The target is acyl carrier protein from Flavobacterium.

Target sequence: MIKKLKEEILLKDASIKKVQFDKYWFYDLKDVSDYLNEDLSEVEFIHLPFIVDEVKVNTKCATLEDIERIRTAREKAI

Starting binder sequence: SELDRRMEATIGEFYDLSKELVKNVYDEAELKRKLDGTFDKHLSRLKGMGLSDSQMLEAVMAMEAIFAMLLHVGRKKIRALAQ

Modelled complex:
């Protein structure tokens, strides 16, 4: 079943890469996908850089609003 | 270093000007066009500074991240106002 997603939980989870921009947070989609055990491949994303194992990598990131939009749409499409 | 400071100041100026565009522009095509112009202007200034290849890569990646985030935020604000 679908986990309830609260931004407080995403912010506290150090395993979920994230970056703040102004009053918005962008979250690494793979990390959120793993946390939820859900396919987030349809979520609108941008690429943002992180340092992973001393290497700069660009990862797909999205806001909670965009993630929830896809989750809500899928829930309605039953 | 002084070169690092100038590089960071140029990136900061790009950020500040682009934030003003997001606040003041309510058409998606106009927003993208103006952000593109601002990006190109500041990229040209970076190219004229004599940055090392690694400094230039870092600066371009920072500006691209700023561009991507601001364009995304701006589009969402414009689409929300159209509701």
């Amino acid at each position: 079943m679908i986990k309830k997603l609260k931004e407080e939980i995403l912010l506290k989870d150090a395993s979920i890469k994230k970056v703040q921009f102004d009053k918005y947070w962008f979250y690494d989609l793979k990390d959120v996908s793993d946390y939820l055990n859900e396919d987030l491949s349809e979520v609108e994303f941008i690429h943002l850089p992180f340092i992973v194992d001393e290497v700069k990598v660009n990862t797909k990131c999205a806001t909670l609003e965009d993630i929830e939009r896809i989750r809500t749409a899928r829930e309605k499409a039953i | 270093s002084e070169l690092d400071r100038r590089m960071e100041a140029t990136i900061g100026e790009f950020y500040d000007l682009s934030k003003e565009l997001v606040k003041n522009v309510y058409d998606e095509a106009e927003l993208k066009r103006k952000l593109d112009g601002t990006f190109d202007k500041h990229l040209s200034r970076l190219k004229g500074m004599g940055l090392s290849d690694s400094q230039m890569l870092e600066a371009v990646m920072a500006m691209e991240a700023i561009f991507a985030m601001l364009l995304h935020v701006g589009r969402k604000k414009i689409r929300a106002l159209a509701q």

All structures and changes in binding described here come from computation, not experiment.

What does M61Y, in the binder's third helix, do to the starting design?

Prediction: Binding is predicted to be weaker. Binder M61 rests against target K56, but with tyrosine the complex cannot be modelled reliably, perhaps because the ring is too bulky. The starting design remains the reference, the best design so far, on which each step builds and against which it is judged.

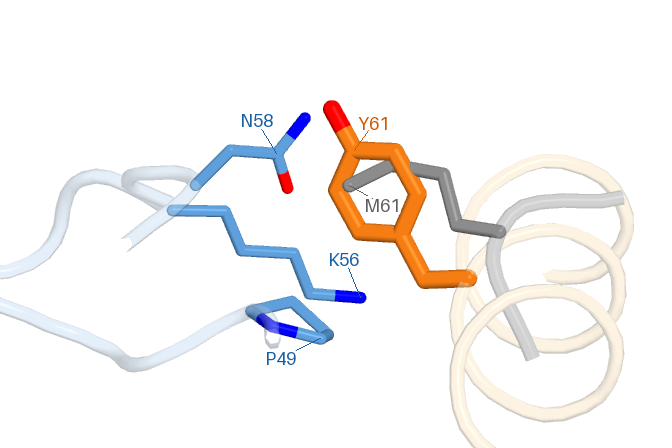
M61Y near target P49, K56 and N58, with the old side chain gray, the new one orange and target residues blue. In every panel, a dashed line is a polar contact in that particular model; the text counts only contacts that most of the models share.

How does M61R fare at the same position?

Prediction: This edit gives a predicted loss, again without a dependable binding arrangement. A long, positively charged arginine may be a poor neighbor for target K56, which is also positive. The reference keeps M61.

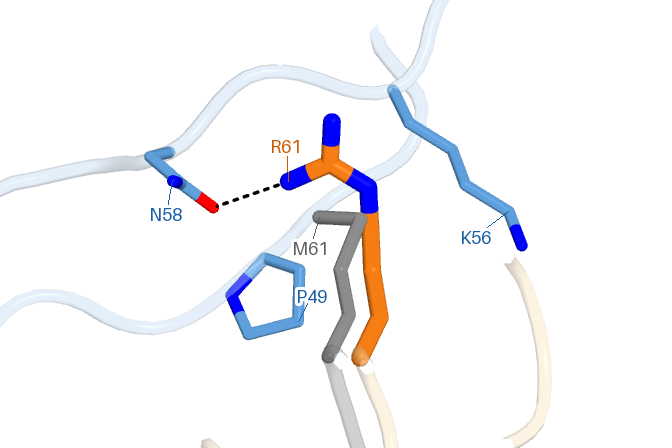
M61R beside target P49, K56 and N58.

And what about M61V?

Prediction: Predicted binding is far stronger. Valine keeps the contact with target K56 and adds the nonpolar P49 and I51. Nearby, binder L57 reaches target I51 and E54, and binder E64 meets target K56, although binder M69 leaves target I46 and binder H72 loses its hydrogen bond to target D66. A short, branched side chain probably lets the helix settle more closely against these strands. This variant becomes the reference.

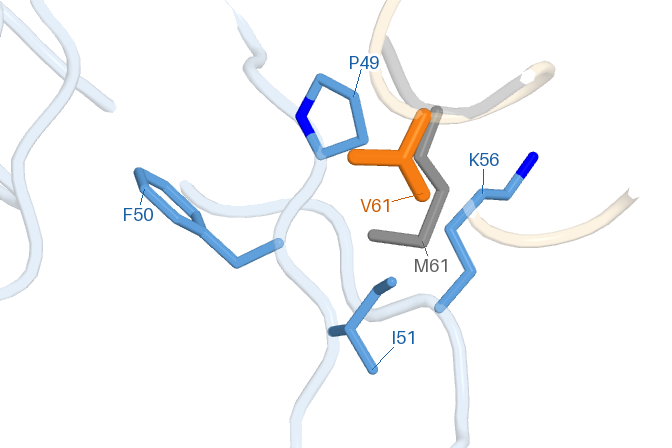
M61V with target P49, F50, I51 and K56, the old binder overlaid on the new pose.

What happens when E64G and K76G are made together in the third helix?

Prediction: The result is a large predicted loss. Binder E64 forms a salt bridge with target K56, as binder K76 does with target D66, and neither glycine keeps a steady contact. Binder L57 also leaves the target, while binder H72 and V73 gain some contacts. The missing bridges, or glycine's tendency to loosen a helix, could be responsible, and this step cannot separate the two edits. Neither is kept.

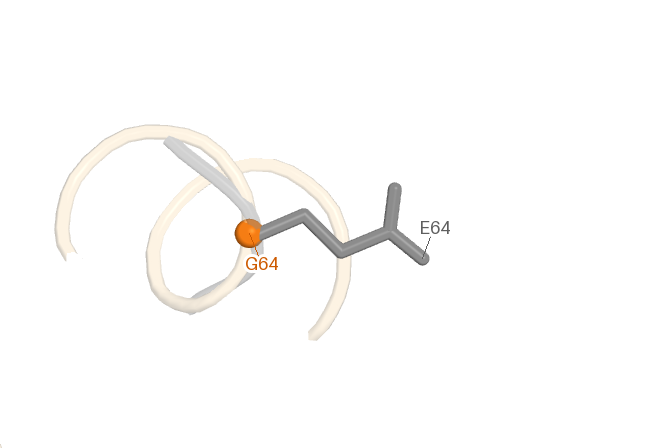
E64G, with the old binder overlaid on the new pose and no target residue near enough to draw.

What comes of pairing Y15R in the first helix with E58R in the third?

Prediction: Together they bring a predicted gain. Binder R15 lies against target F21 as the tyrosine does, while binder R58 makes fuller contact with target I51, which the glutamate only grazes. Binder K19 also gains a salt bridge to target D22. Added positive charge may suit the acidic target residues nearby, though neither edit can be credited alone. Both enter the reference, joining V61.

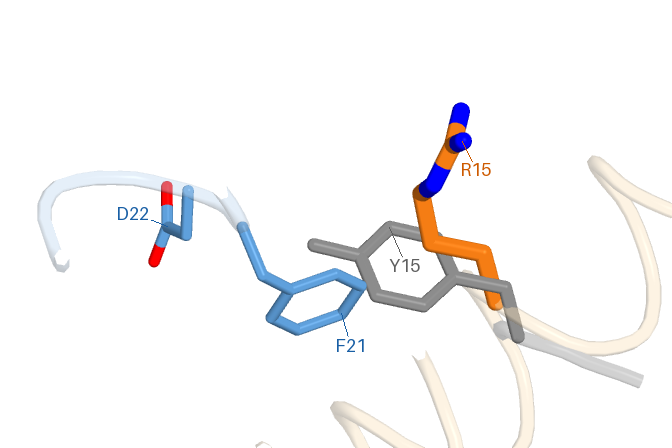
Y15R next to target F21 and D22.

How does the binder respond to E64K with M69Q?

Prediction: Modelled binding is much weaker, and the variant has no trustworthy placement on the target. In the reference, binder E64 pairs with target K56, and binder M69 nestles among target V19, F21, F26 and L48. The edits would set like charges together and put a polar amide into a greasy patch, and either could explain the loss. The reference stands.

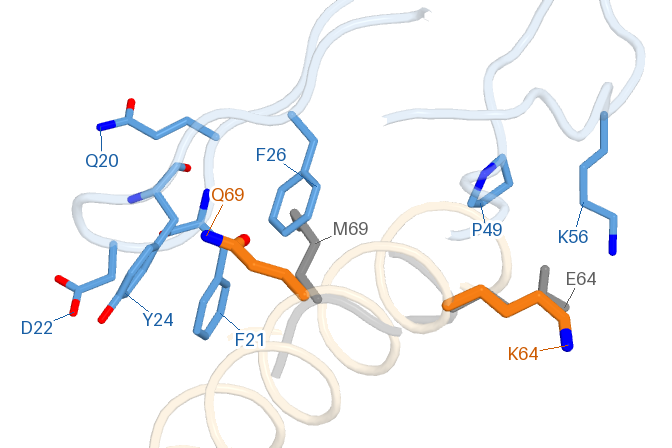
M69Q and E64K overlaid on the earlier design's pose, with target residues including F21, F26, P49 and K56.

Does A65N, in the third helix, make a difference?

Prediction: Predicted binding is about the same. Binder A65 touches target P49, and asparagine keeps that contact while adding a hydrogen bond to the proline's backbone. The bond may only repay the cost of taking the amide out of water. Alanine stays in the reference.

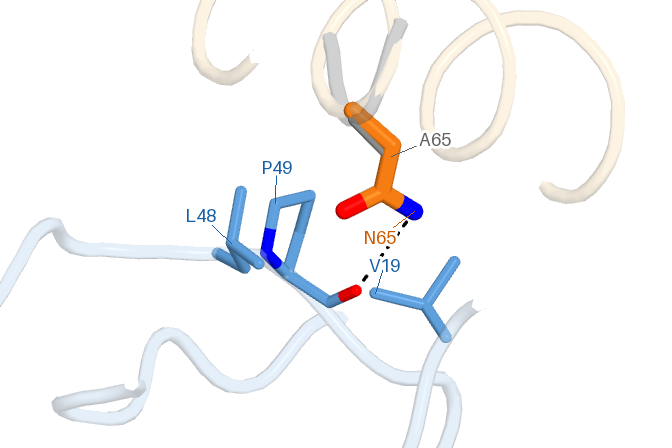
A65N alongside target V19, L48 and P49.

What follows from combining R15D and V61A?

Prediction: A predicted loss follows. Aspartate gives up the arginine's contact with target F21. Alanine still touches target P49 and I51 but no longer reaches K56, which also parts from binder L57. Alanine may be too small here, and aspartate may be repelled by target D22, but their shares are unknown. A new hydrogen bond from binder S54 to target E54 does not appear to compensate, and both edits are dropped.

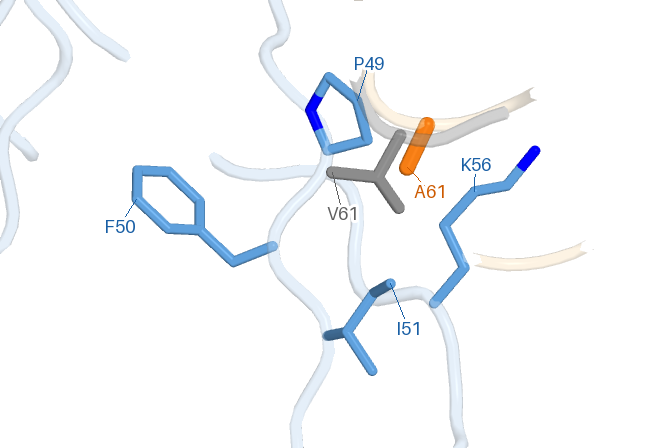
V61A facing target P49, F50, I51 and K56.

What is the effect of K19H in the first helix?

Prediction: Computed binding is essentially unchanged. Histidine stays against target F21 but lacks the lysine's salt bridge to target D22, which suggests that this bridge contributes little. The reference retains K19.

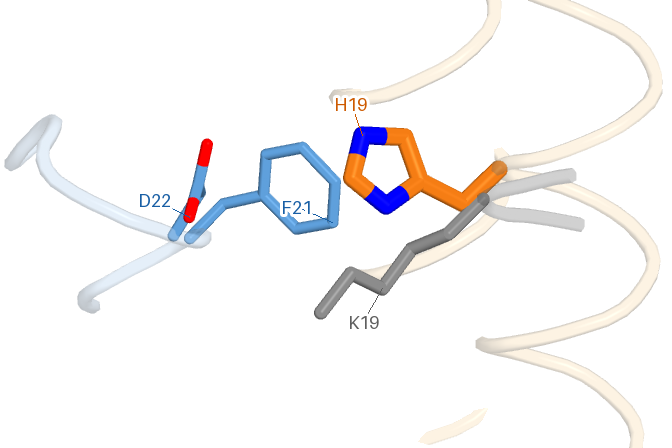
K19H near target F21 and D22.

Where does M69G leave the design?

Prediction: The predicted loss is large. Methionine fills the space among target V19, F21, F26 and L48, whereas glycine merely brushes target F21, I46 and L48. Binder A65 now meets target F21, but binder L70 loses it. This lone edit points to M69 as a hydrophobic anchor, though glycine may also weaken the helix. M69 is retained.

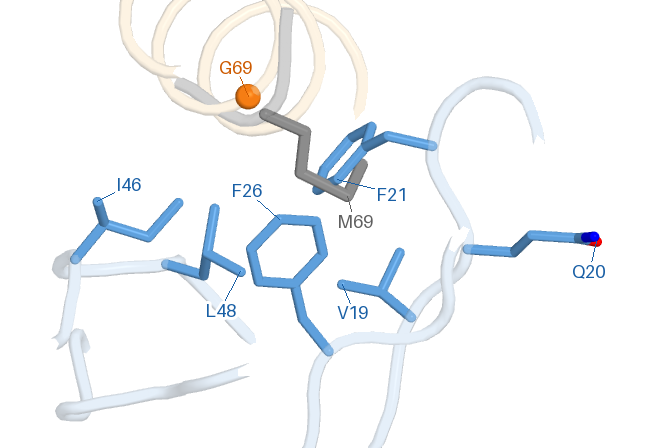
M69G amid target V19, Q20, F21, F26, I46 and L48.

How does H72M, a turn further along the helix, compare with the reference?

Prediction: Predicted binding is weaker. Methionine keeps the histidine's contacts with target F26 and I46 and adds E44, while binder K76 and R79 gain salt bridges to target E65 and E44, respectively. These contacts do not explain the loss, though a flat ring may simply fit better. The edit is set aside.

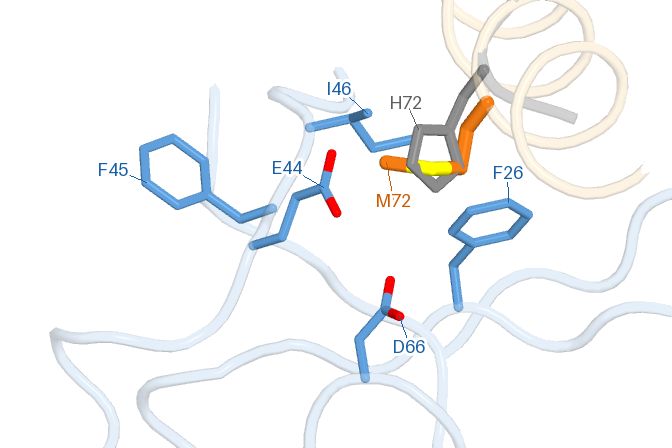
H72M with target F26, E44, F45, I46 and D66.

What does A65Y do?

Prediction: It leaves predicted binding about level. Tyrosine extends the alanine's contact with target P49 to V19. Elsewhere contacts are traded, with binder R58 gaining a salt bridge to target E54 as binder K19 loses its bridge to target D22. The position seems to have room for a large residue without rewarding it, and the reference is unchanged.

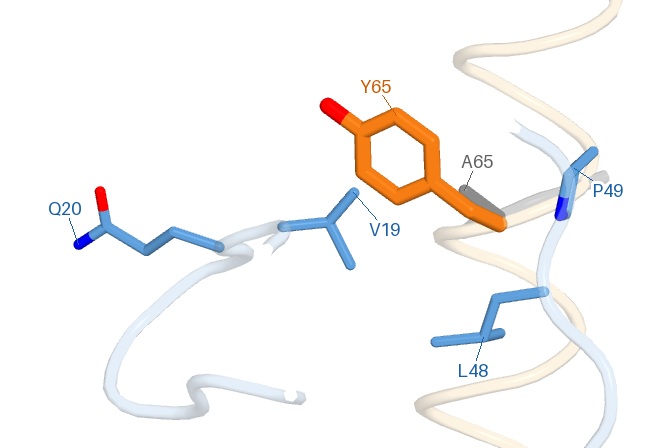
A65Y beside target V19, Q20, L48 and P49.

What if the edit is H72Y?

Prediction: No real change in binding is predicted. Tyrosine lies against target F26 and I46, as histidine does, and adds a hydrogen bond to target D66. Taken with H72M, this suggests that a ring matters more here than extra contacts do. The reference keeps H72.

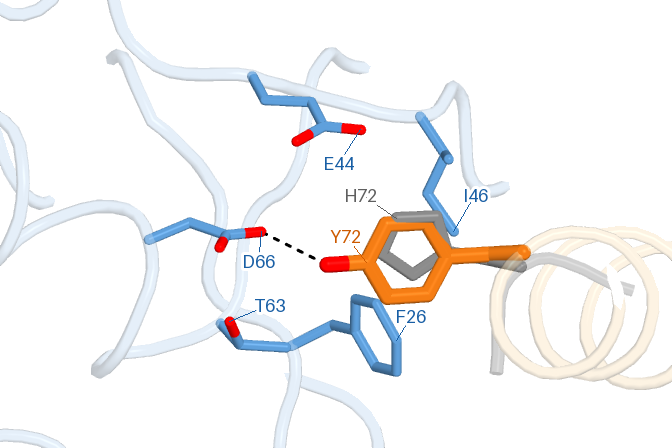
H72Y among target F26, E44, I46, T63 and D66.

How do L70K and V73W fare together in the third helix?

Prediction: The pair weakens predicted binding. Lysine touches target F21 as leucine does, and tryptophan adds target F21 to the valine's contact with Y24. The bridge from binder K19 to target D22 disappears, but K19H suggests that costs little. A charge beside the aromatic ring, or crowding by tryptophan, seems a likelier cause. Neither edit is carried forward.

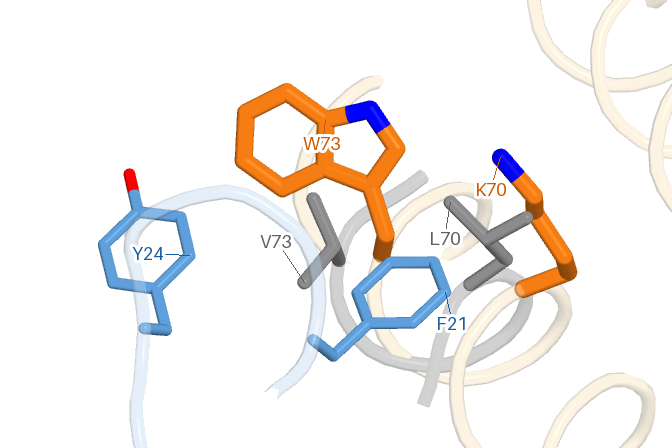
V73W and L70K next to target F21 and Y24.

What happens with L70A alone?

Prediction: There is a large predicted gain. Alanine still touches target F21, and binder S18 and V22 in the first helix now reach that ring too. Binder K19 stays against target D22 without the salt bridge. Trimming the leucine plausibly makes room for F21 to sit between the two binder helices. The edit joins the reference.

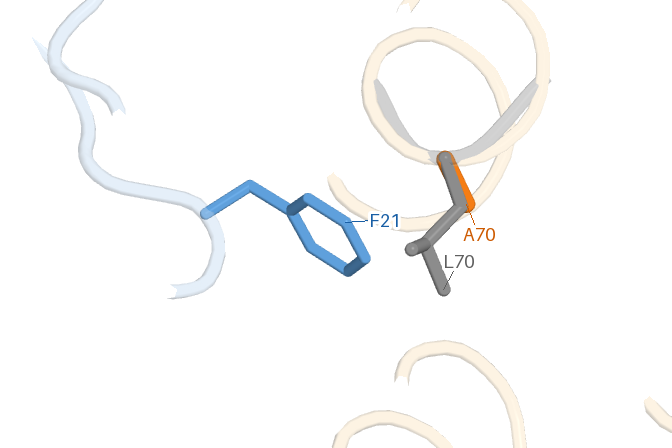
L70A against target F21.

What results from A65Q together with K76R?

Prediction: Expected binding holds roughly steady. Glutamine keeps the alanine's contact with target P49, hydrogen bonds to its backbone and reaches target V19. Arginine keeps the lysine's bridge to target D66 and remains close to the like-charged target R69. It also bridges to target E44, but binder R79 loses that partner, so the exchange may cancel out. Neither edit is adopted.

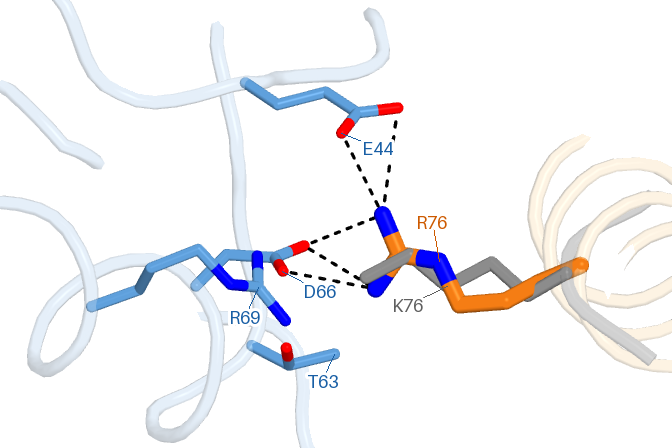
K76R near target E44, T63, D66 and R69.

Which design comes out best overall?

Prediction: The design carrying Y15R, E58R, M61V and L70A has far stronger predicted binding than the start, and its interface is modelled with confidence.

Its sequence: SELDRRMEATIGEFRDLSKELVKNVYDEAELKRKLDGTFDKHLSRLKGMGLSDSQMLRAVVAMEAIFAMALHVGRKKIRALAQ

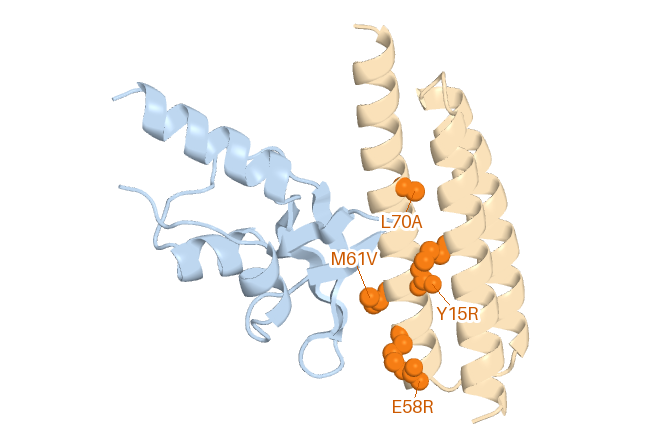
The whole final complex, with the target pale blue, the binder pale orange and side chains that differ from the start as orange spheres.

What does this target want from a binder?

Prediction: The predictions favor a helix laid against the target's strands, with nonpolar side chains sized to fit. Binder position 69 suits a long hydrophobic residue such as methionine, reaching target V19, F21, F26 and L48. Position 61 does best with a compact valine against target P49, F50, I51 and K56. A small alanine at 70 appears to let binder S18, K19, V22, I66 and V73 gather around target F21, and position 72 prefers a ring, histidine or tyrosine, against target F26 and I46.

Around that core, the predictions favor keeping binder E64 opposite target K56 and a positive residue at 76 opposite target D66, along with arginines at binder positions 15 and 58, though all this evidence comes from paired edits. They argue against long or bulky residues at 61, glycine at 69 and methionine at 72, and less certainly against a polar residue at 69 or added charge and bulk at 70 and 73. Binder position 65 tolerates varied side chains, and extra hydrogen bonds there or at 72 bring no clear predicted gain.